# A Minibinder for a Thermonuclease Family Protein, Worked Step by Step

The most distinctive residue of this site is a phenylalanine in one of the target's loops, which a binder can cover with greasy side chains. The target is a thermonuclease family protein from an unclassified *Rhizobium*. The binder is a minibinder of 82 residues.

Target sequence: MFRPRAVLIRFLAAVSLGSPVSTEAHDLYGPVKADIVRVIDGDTILVDALPWPNQRIRTYVRLRGIDSAEMNSPCPAFRRSANLAKQALITMVEGRESVTLTAITGDKYFGRVVATLKTDDGRDLARELMERGLAEPYEGKRKLRSACPG

Starting binder sequence: NEEIEAMLKEYAEELERVLEAGGENAYLQFLFLMIRLKNLVLEEAKKQGLSDDEVKYYMKRVKAMYKRFGKLFKEQERRRAQ

Predicted complex (target, then binder):
Amino acid sequence: MFRPRAVLIRFLAAVSLGSPVSTEAHDLYGPVKADIVRVIDGDTILVDALPWPNQRIRTYVRLRGIDSAEMNSPCPAFRRSANLAKQALITMVEGRESVTLTAITGDKYFGRVVATLKTDDGRDLARELMERGLAEPYEGKRKLRSACPG
Amino acid sequence: NEEIEAMLKEYAEELERVLEAGGENAYLQFLFLMIRLKNLVLEEAKKQGLSDDEVKYYMKRVKAMYKRFGKLFKEQERRRAQ
Repeated sequence: MFRPRAVLIRFLAAVSLGSPVSTEAHDLYGPVKADIVRVIDGDTILVDALPWPNQRIRTYVRLRGIDSAEMNSPCPAFRRSANLAKQALITMVEGRESVTLTAITGDKYFGRVVATLKTDDGRDLARELMERGLAEPYEGKRKLRSACPG
Repeated sequence: NEEIEAMLKEYAEELERVLEAGGENAYLQFLFLMIRLKNLVLEEAKKQGLSDDEVKYYMKRVKAMYKRFGKLFKEQERRRAQ
């Protein structure tokens, strides 16, 4: 459960100076429109990406910034959480098949795309999962914290 | 396999053209061209009934291409940002 509080103070420093945030956003690729084909698990979705007119390119997309519980965890609570995360993704994309990929990068070993996925109403799928407690923040290193609750 | 070799050659030439053009979307073009190549090679391999070892061989070559061109496109992007 995430609760930001003291956020007002830092705006004073970022009034910009050609903000680094803006520059870093330009180093990330996209946007690319895509149609959802199938949810694979709580952090991976199969899409048909539309990077050019009249071209559809099928690829797996890993949701940037999160790590979901594993479907095959020996912990029953984690298995339940994994199933809930997958189900939530299915519900979030059901009936609305057009999404936008941003912050696009290739996988190190080549096999999938890492990206932020947003629905056409602006919902960030990874953020929604984290707000529901169904995914943990992930910044490139795994944090082993979770003892099995039960 | 002649069809898959032709695909690899065609995509390498297209990637060279994208690299030479140096456009703002060059890295995205590289990424999605490589994904499309992978999909086409796997589809053709399945269509022709290639063995698991032959599929592994061609996937290794696709990944090598991804690695080689990825370095070139990232370097080009770094220079464009100067």

No value here was measured: every structure and every binding outcome came out of a computer model.

The phenylalanine is the target's F110. In the starting model, the binder's M34, I35 and K38 (helix 2) and V62 and Y66 (helix 3) all lay against it. Elsewhere, the binder's F32 sat among the target's V32, A49, P51, W52 and I57, while its L28 touched V32 and I104. Polar contacts framed these patches: Y66 and K38 hydrogen-bonded to the backbone of the target's D107 and G111, and R36 to Q55.

Each step below made one or more substitutions in the running best, which changed only when a variant was predicted to be better.

## Step 1: Q29M and L31H

Both substitutions fell in helix 2. Q29 lay against the target's W52, and L31 against G106. Modeling suggested that, upon Q29M and L31H, the binder lost affinity for the target, so the starting design remained the running best. M29 kept W52 and added L12, while H31 gained a hydrogen bond to the backbone of G106. However, the binder shifted, and Y66 lost its hydrogen bond to the backbone of D107, which may have outweighed those gains.

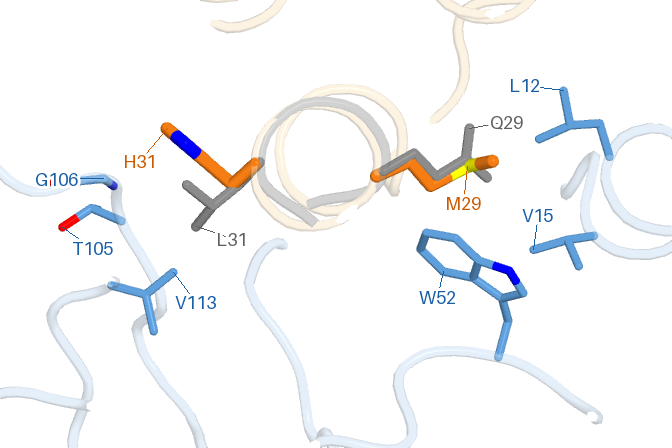
Q29M and L31H near the target's W52 and G106, with the old side chains in gray, the new ones in orange and the target's residues in blue. These views use one predicted model apiece and draw its polar contacts as dashes; the text counts only contacts that most of the models share.

## Step 2: F32M and K63Y

F32, in helix 2, filled the patch formed by the target's V32, A49, P51, W52 and I57. K63, in helix 3, only grazed Y109 and F110. In terms of binding, F32M with K63Y was predicted to be a large step backward from the running best, and neither was kept. Y63 settled against F110, but M32 lost V32 and A49. Methionine has no aromatic ring, and probably filled this patch less well.

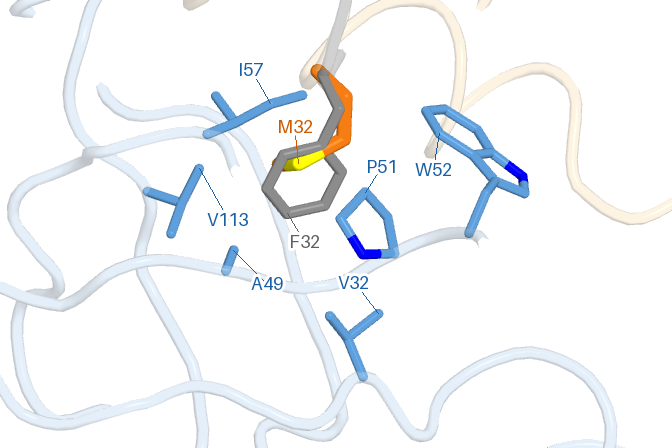
F32M beside the target's V32, A49, P51, W52 and I57.

## Step 3: N25S, V62M and E77A

N25, in the loop before helix 2, had no lasting contact with the target. In helix 3, V62 touched F110 and E77 touched Y29. Once the variant with N25S, V62M and E77A was considered, binding to the target was expected to increase relative to the running best, and all three were carried forward. M62 still covered F110, while A77 hardly reached Y29. Y27 gained a hydrogen bond to the backbone of G106, and L31 a contact with T105. Methionine's longer hydrophobic side chain may have suited F110, but the three effects cannot be separated.

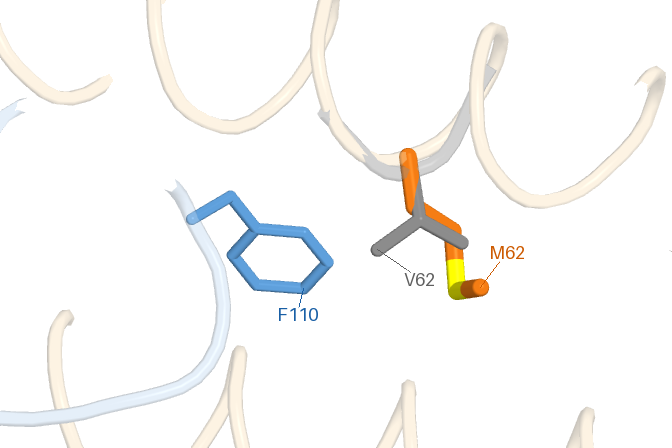
V62M against the target's F110.

## Step 4: E24P and R36L

E24, in the loop before helix 2, just brushed the target's Y29. R36, in helix 2, hydrogen-bonded to Q55 and lay against I57. For binding to the target, E24P with R36L was predicted to be beneficial, and both joined the running best. L36 kept contact with Q55 and I57 but gave up the hydrogen bond, and P24 made only slight contact with D27 and L28. An uncharged, hydrophobic leucine probably suited I57 better than arginine did, though E24P may have contributed.

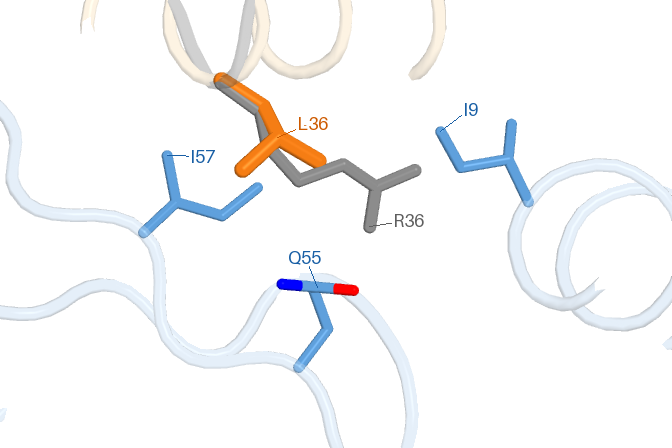
R36L beside the target's Q55 and I57.

## Step 5: L28Y and Y66E

The binder's L28, in helix 2, now touched the target's L28, Y29 and I104. Y66, in helix 3, covered F110 and hydrogen-bonded to the backbone of D107. Modeling suggested that, upon L28Y and Y66E, the binder lost affinity for the target, and the running best stood. Y28 reached Y29, G30, V32 and P51 but left I104. E66 still touched F110 without the hydrogen bond to D107, a loss that may have contributed.

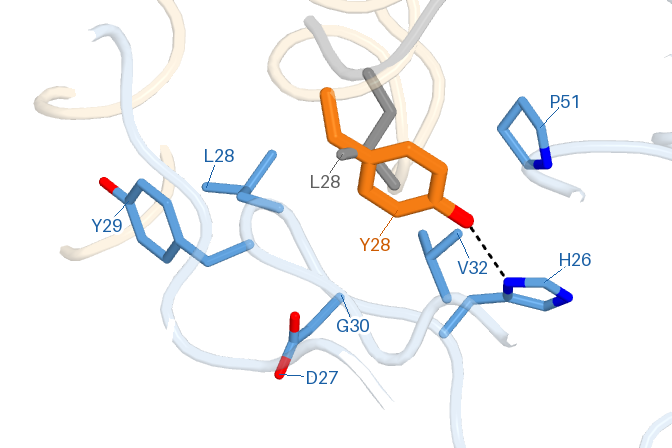
L28Y among the target's L28, Y29, G30, V32 and P51.

## Step 6: E3A, L36I and K38N

E3, in helix 1, scarcely met the target's M1. In helix 2, L36 lay on Q55 and I57, while K38 touched F110 and G111 and hydrogen-bonded to the backbone of F110. In terms of binding, the trio of E3A, L36I and K38N was predicted to be a step backward from the running best, which was left unchanged. I36 kept only I57, and N38 kept F110 but lost G111 and the hydrogen bond. Asparagine is shorter than lysine and uncharged, which may have weakened this edge.

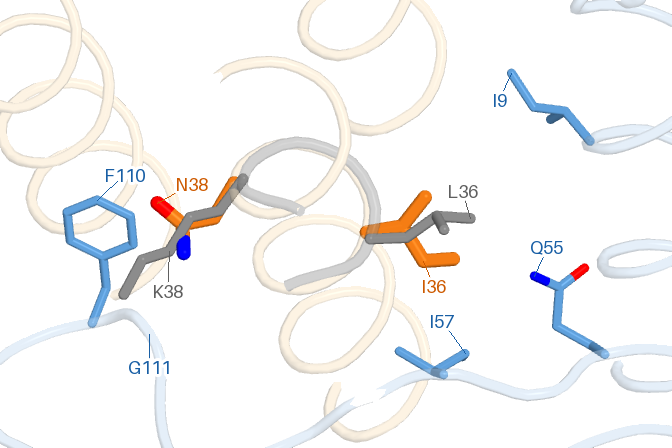
L36I and K38N near the target's Q55, I57, F110 and G111.

## Step 7: K38E and Y66I

This pair replaced the same lysine on F110 and G111 and the same tyrosine on F110 and D107. Once the K38E and Y66I variant was considered, binding to the target was expected to decrease greatly relative to the running best, so neither was adopted. E38 merely skimmed F110 and G111, I66 had no steady contact, and M34 also came away from F110. Both hydrogen bonds to the target's backbone were gone, a likely part of the cost.

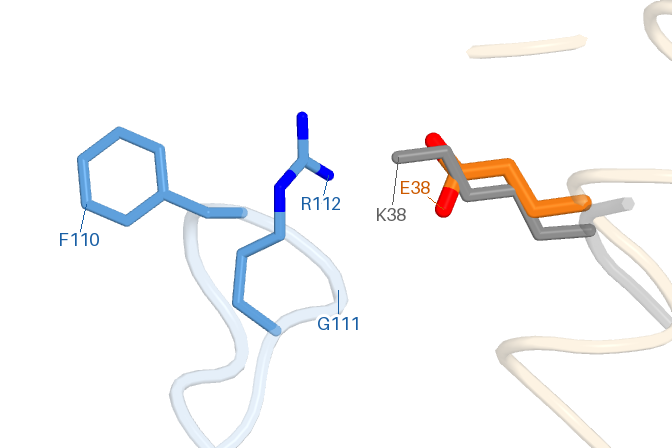
K38E beside the target's F110 and G111.

## Step 8: R17M and I35Q

R17, in helix 1, had no steady contact with the target. I35, in helix 2, touched I57, T59 and G111. For binding to the target, R17M with I35Q was predicted to be roughly inconsequential, and the running best was retained. M17 remained without a steady contact, and Q35 held only T59. F32 also lost I57, but K38 gained a hydrogen bond to the backbone of G111, which may have compensated.

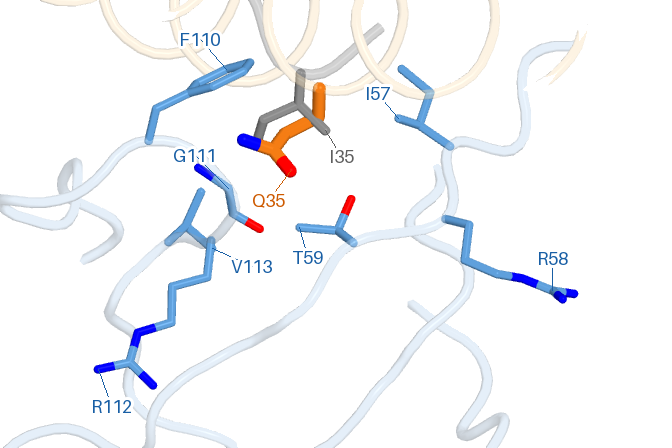
I35Q near the target's I57, T59 and G111.

## Step 9: R17Q and M62I

R17 still had no steady partner, and M62, in helix 3, covered F110. Modeling suggested that, upon R17Q and M62I, the binder roughly retained its affinity for the target, and the running best was not replaced. Q17 formed a hydrogen bond to the target's R10. I62 stayed on F110, although nearby M59 left it. Isoleucine is also hydrophobic, which may be why it served about as well.

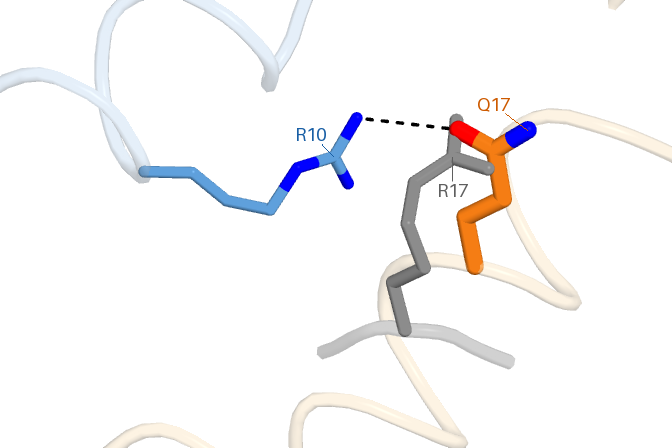
R17Q beside the target's R10.

## Step 10: I35L and K38V

Both positions lie in helix 2: I35 touched I57, T59 and G111, and K38 engaged F110 and G111. In terms of binding, I35L with K38V was predicted to be a large step backward from the running best, and both were dropped. L35 lost I57, V38 kept only F110, and Q29 lost W52. Valine cannot hydrogen-bond through its side chain, so the lysine's bond to the backbone of F110 disappeared, a probable contributor.

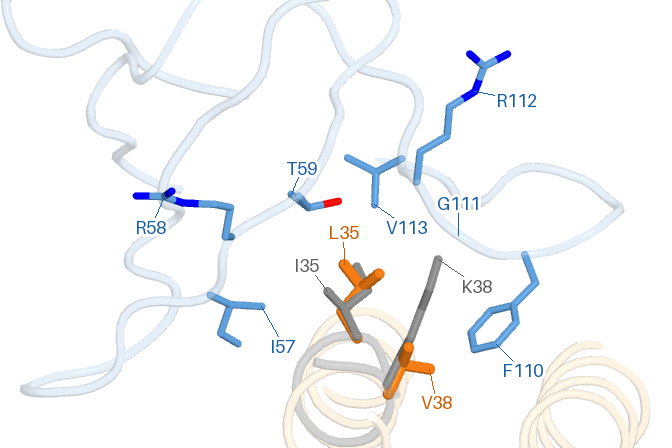
I35L and K38V near the target's I57, T59, F110 and G111.

## Step 11: E3Q, E14D and Y66H

In helix 1, E3 and E14 made only marginal contact with the target's M1 and I9. Y66 covered F110 and bonded to the backbone of D107. Once the E3Q, E14D and Y66H variant was considered, binding to the target was expected to decrease relative to the running best, which carried on unaltered. Q3 had no steady contact, whereas D14 settled on I9. H66 kept F110 but not the hydrogen bond to D107, the clearest loss and perhaps the reason.

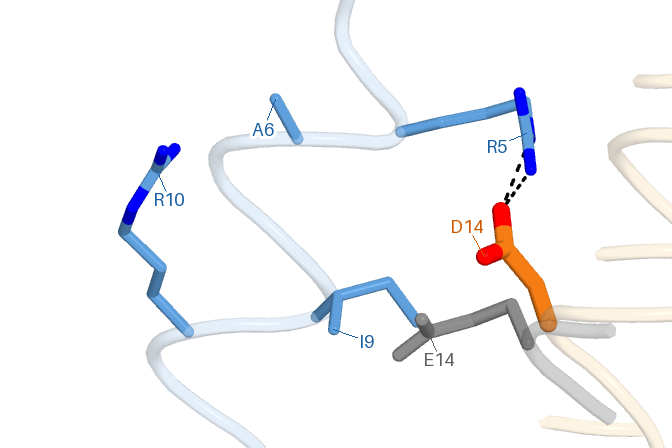
E14D beside the target's I9.

## Step 12: R17Y and F32I

R17 had no steady contact, while F32 filled the patch of V32, A49, P51, W52 and I57. For binding to the target, R17Y with F32I was predicted to be very harmful, and the running best was kept. Y17 barely met R10. I32 lost V32 and A49, and L33 lost W52. Isoleucine is smaller than phenylalanine and not aromatic, so it probably left the patch underfilled.

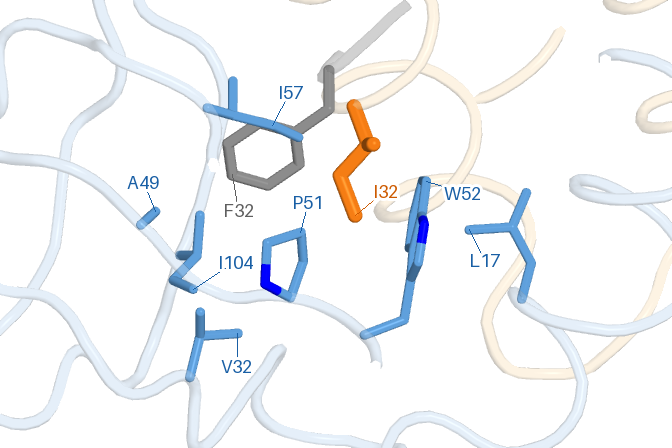
F32I among the target's V32, A49, P51, W52 and I57.

## Step 13: L28V, F32Y and K38Q

All three positions lie in helix 2. L28 touched the target's L28, Y29 and I104, F32 filled its five-residue patch, and K38 held F110 and G111. Modeling suggested that, upon L28V, F32Y and K38Q, the binder lost much of its affinity for the target, and none was carried forward. V28 kept only Y29. Y32 exchanged V32 for T59, and Q38 kept F110 without the hydrogen bond or G111. Tyrosine's added polarity may have suited the greasy patch poorly, but the three losses cannot be ranked.

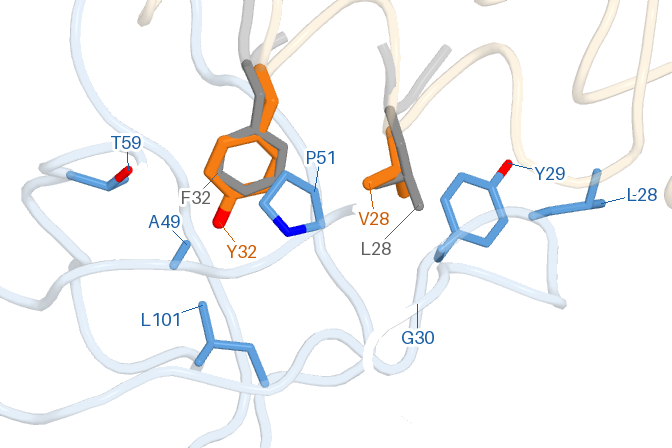
L28V and F32Y near the target's Y29, A49, P51 and T59.

## Step 14: L31F and F32I

These neighbors in helix 2 touched T105 and G106 (L31) and the patch around W52 (F32). In terms of binding, L31F with F32I was predicted to be a large step backward from the running best, which survived intact. The model could not place this variant on the target with confidence, so there were no reliable new contacts to explain the result.

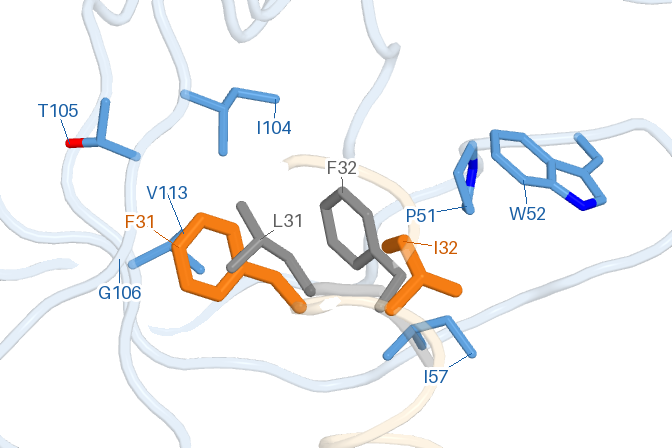
L31F and F32I near the target's W52, I57, T105 and G106.

## Step 15: L28T and K63Y

L28 touched the target's L28, Y29 and I104, and K63, in helix 3, now lay on F110. Once the L28T and K63Y variant was considered, binding to the target was expected to decrease greatly relative to the running best, and both were set aside. Y63 still covered F110, but T28 only skimmed its surroundings. Threonine is smaller and more polar than leucine, a plausible cause.

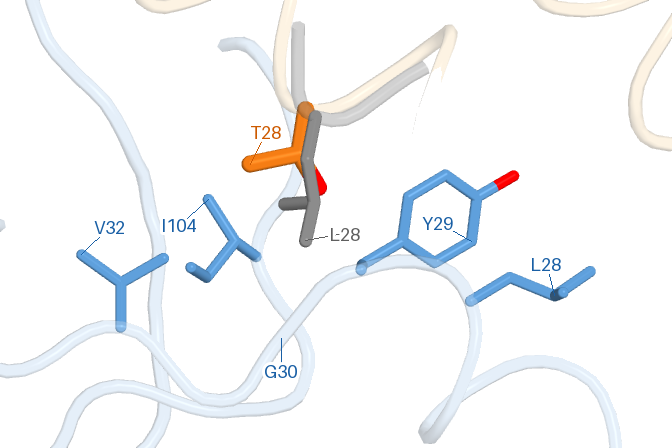
L28T near the target's L28, Y29 and I104.

## Step 16: E10L, S25E and L33I

E10, in helix 1, and S25, in the loop before helix 2, had no steady contacts. L33, in helix 2, rested on W52. For binding to the target, the set of E10L, S25E and L33I was predicted to be roughly inconsequential, and the running best did not change. L10 and E25 made only faint contacts, I33 hardly touched W52, and the binder's L28 lost the target's L28. These contacts do not explain why binding was expected to hold.

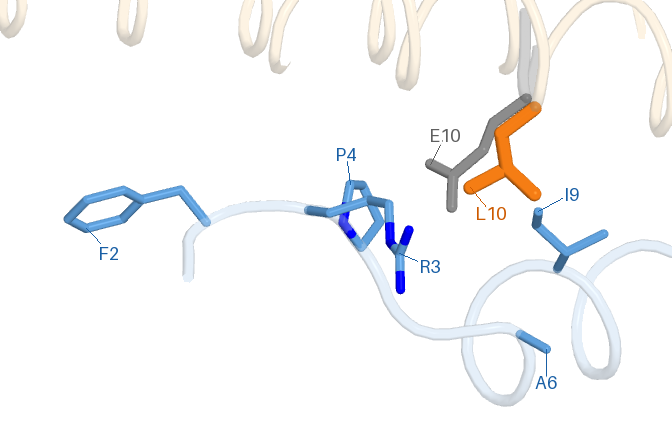
E10L near the target's P4.

## Step 17: E14R, Q29R and E44V

E14, in helix 1, scarcely met I9. In helix 2, Q29 lay on W52 and E44 formed a salt bridge with the target's R3. Modeling suggested that, upon E14R, Q29R and E44V, the binder roughly retained its affinity for the target, and the running best stayed in place. R29 kept W52, but R14 and V44 had no steady contacts, so the salt bridge was gone. K38 gained a hydrogen bond to the backbone of G111, and P24 a backbone hydrogen bond with L28, which may have offset that loss.

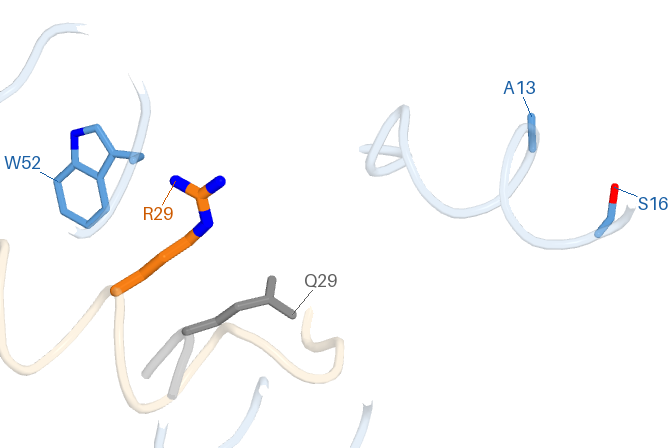
Q29R against the target's W52.

## The final design

The best design overall was the one from step 4, carrying E24P, N25S, R36L, V62M and E77A. It was predicted to bind better than the starting design.

Final binder sequence: NEEIEAMLKEYAEELERVLEAGGPSAYLQFLFLMILLKNLVLEEAKKQGLSDDEVKYYMKRMKAMYKRFGKLFKEQARRRAQ

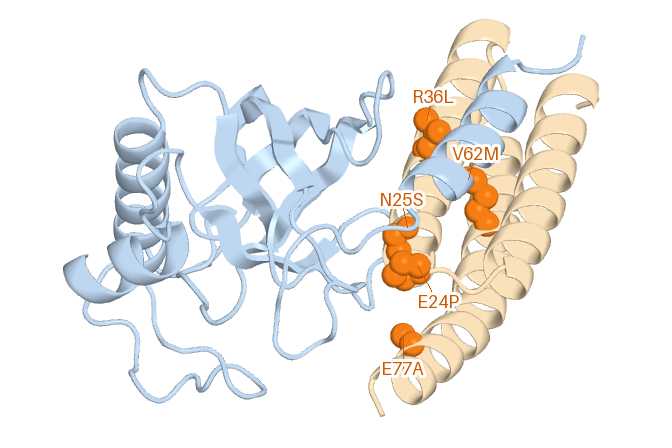
The whole final complex, with the target in pale blue, the binder in pale orange and the changed side chains as orange spheres.

## What this target wants from a binder

Helix 2 carried most of the interface. The predictions favored phenylalanine at position 32, against the target's V32, A49, P51, W52 and I57: methionine, isoleucine and tyrosine all appeared in variants expected to be much worse. Leucine was favored at 28, where tyrosine, valine and threonine all accompanied losses.

Around F110, the predictions favored hydrophobic cover with polar anchors beside it. Methionine at 62 came in with a gain, and isoleucine there was about as good. Lysine at 38 and tyrosine at 66 each paired contact with F110 and a hydrogen bond to the target's backbone, and every replacement tried at either position came with a predicted loss. Leucine at 36, facing Q55 and I57, also arrived with a gain.

Other positions looked more forgiving. Glutamine at 35, arginine at 29, isoleucine at 33 and valine at 44 all appeared in variants expected to bind about as well, as did methionine and glutamine at 17.

What the predictions advised against was shrinking or adding polarity at 28 and 32, and removing the hydrogen-bonding side chains at 38 and 66. Every step combined substitutions, so these lessons rest on recurring patterns rather than isolated effects.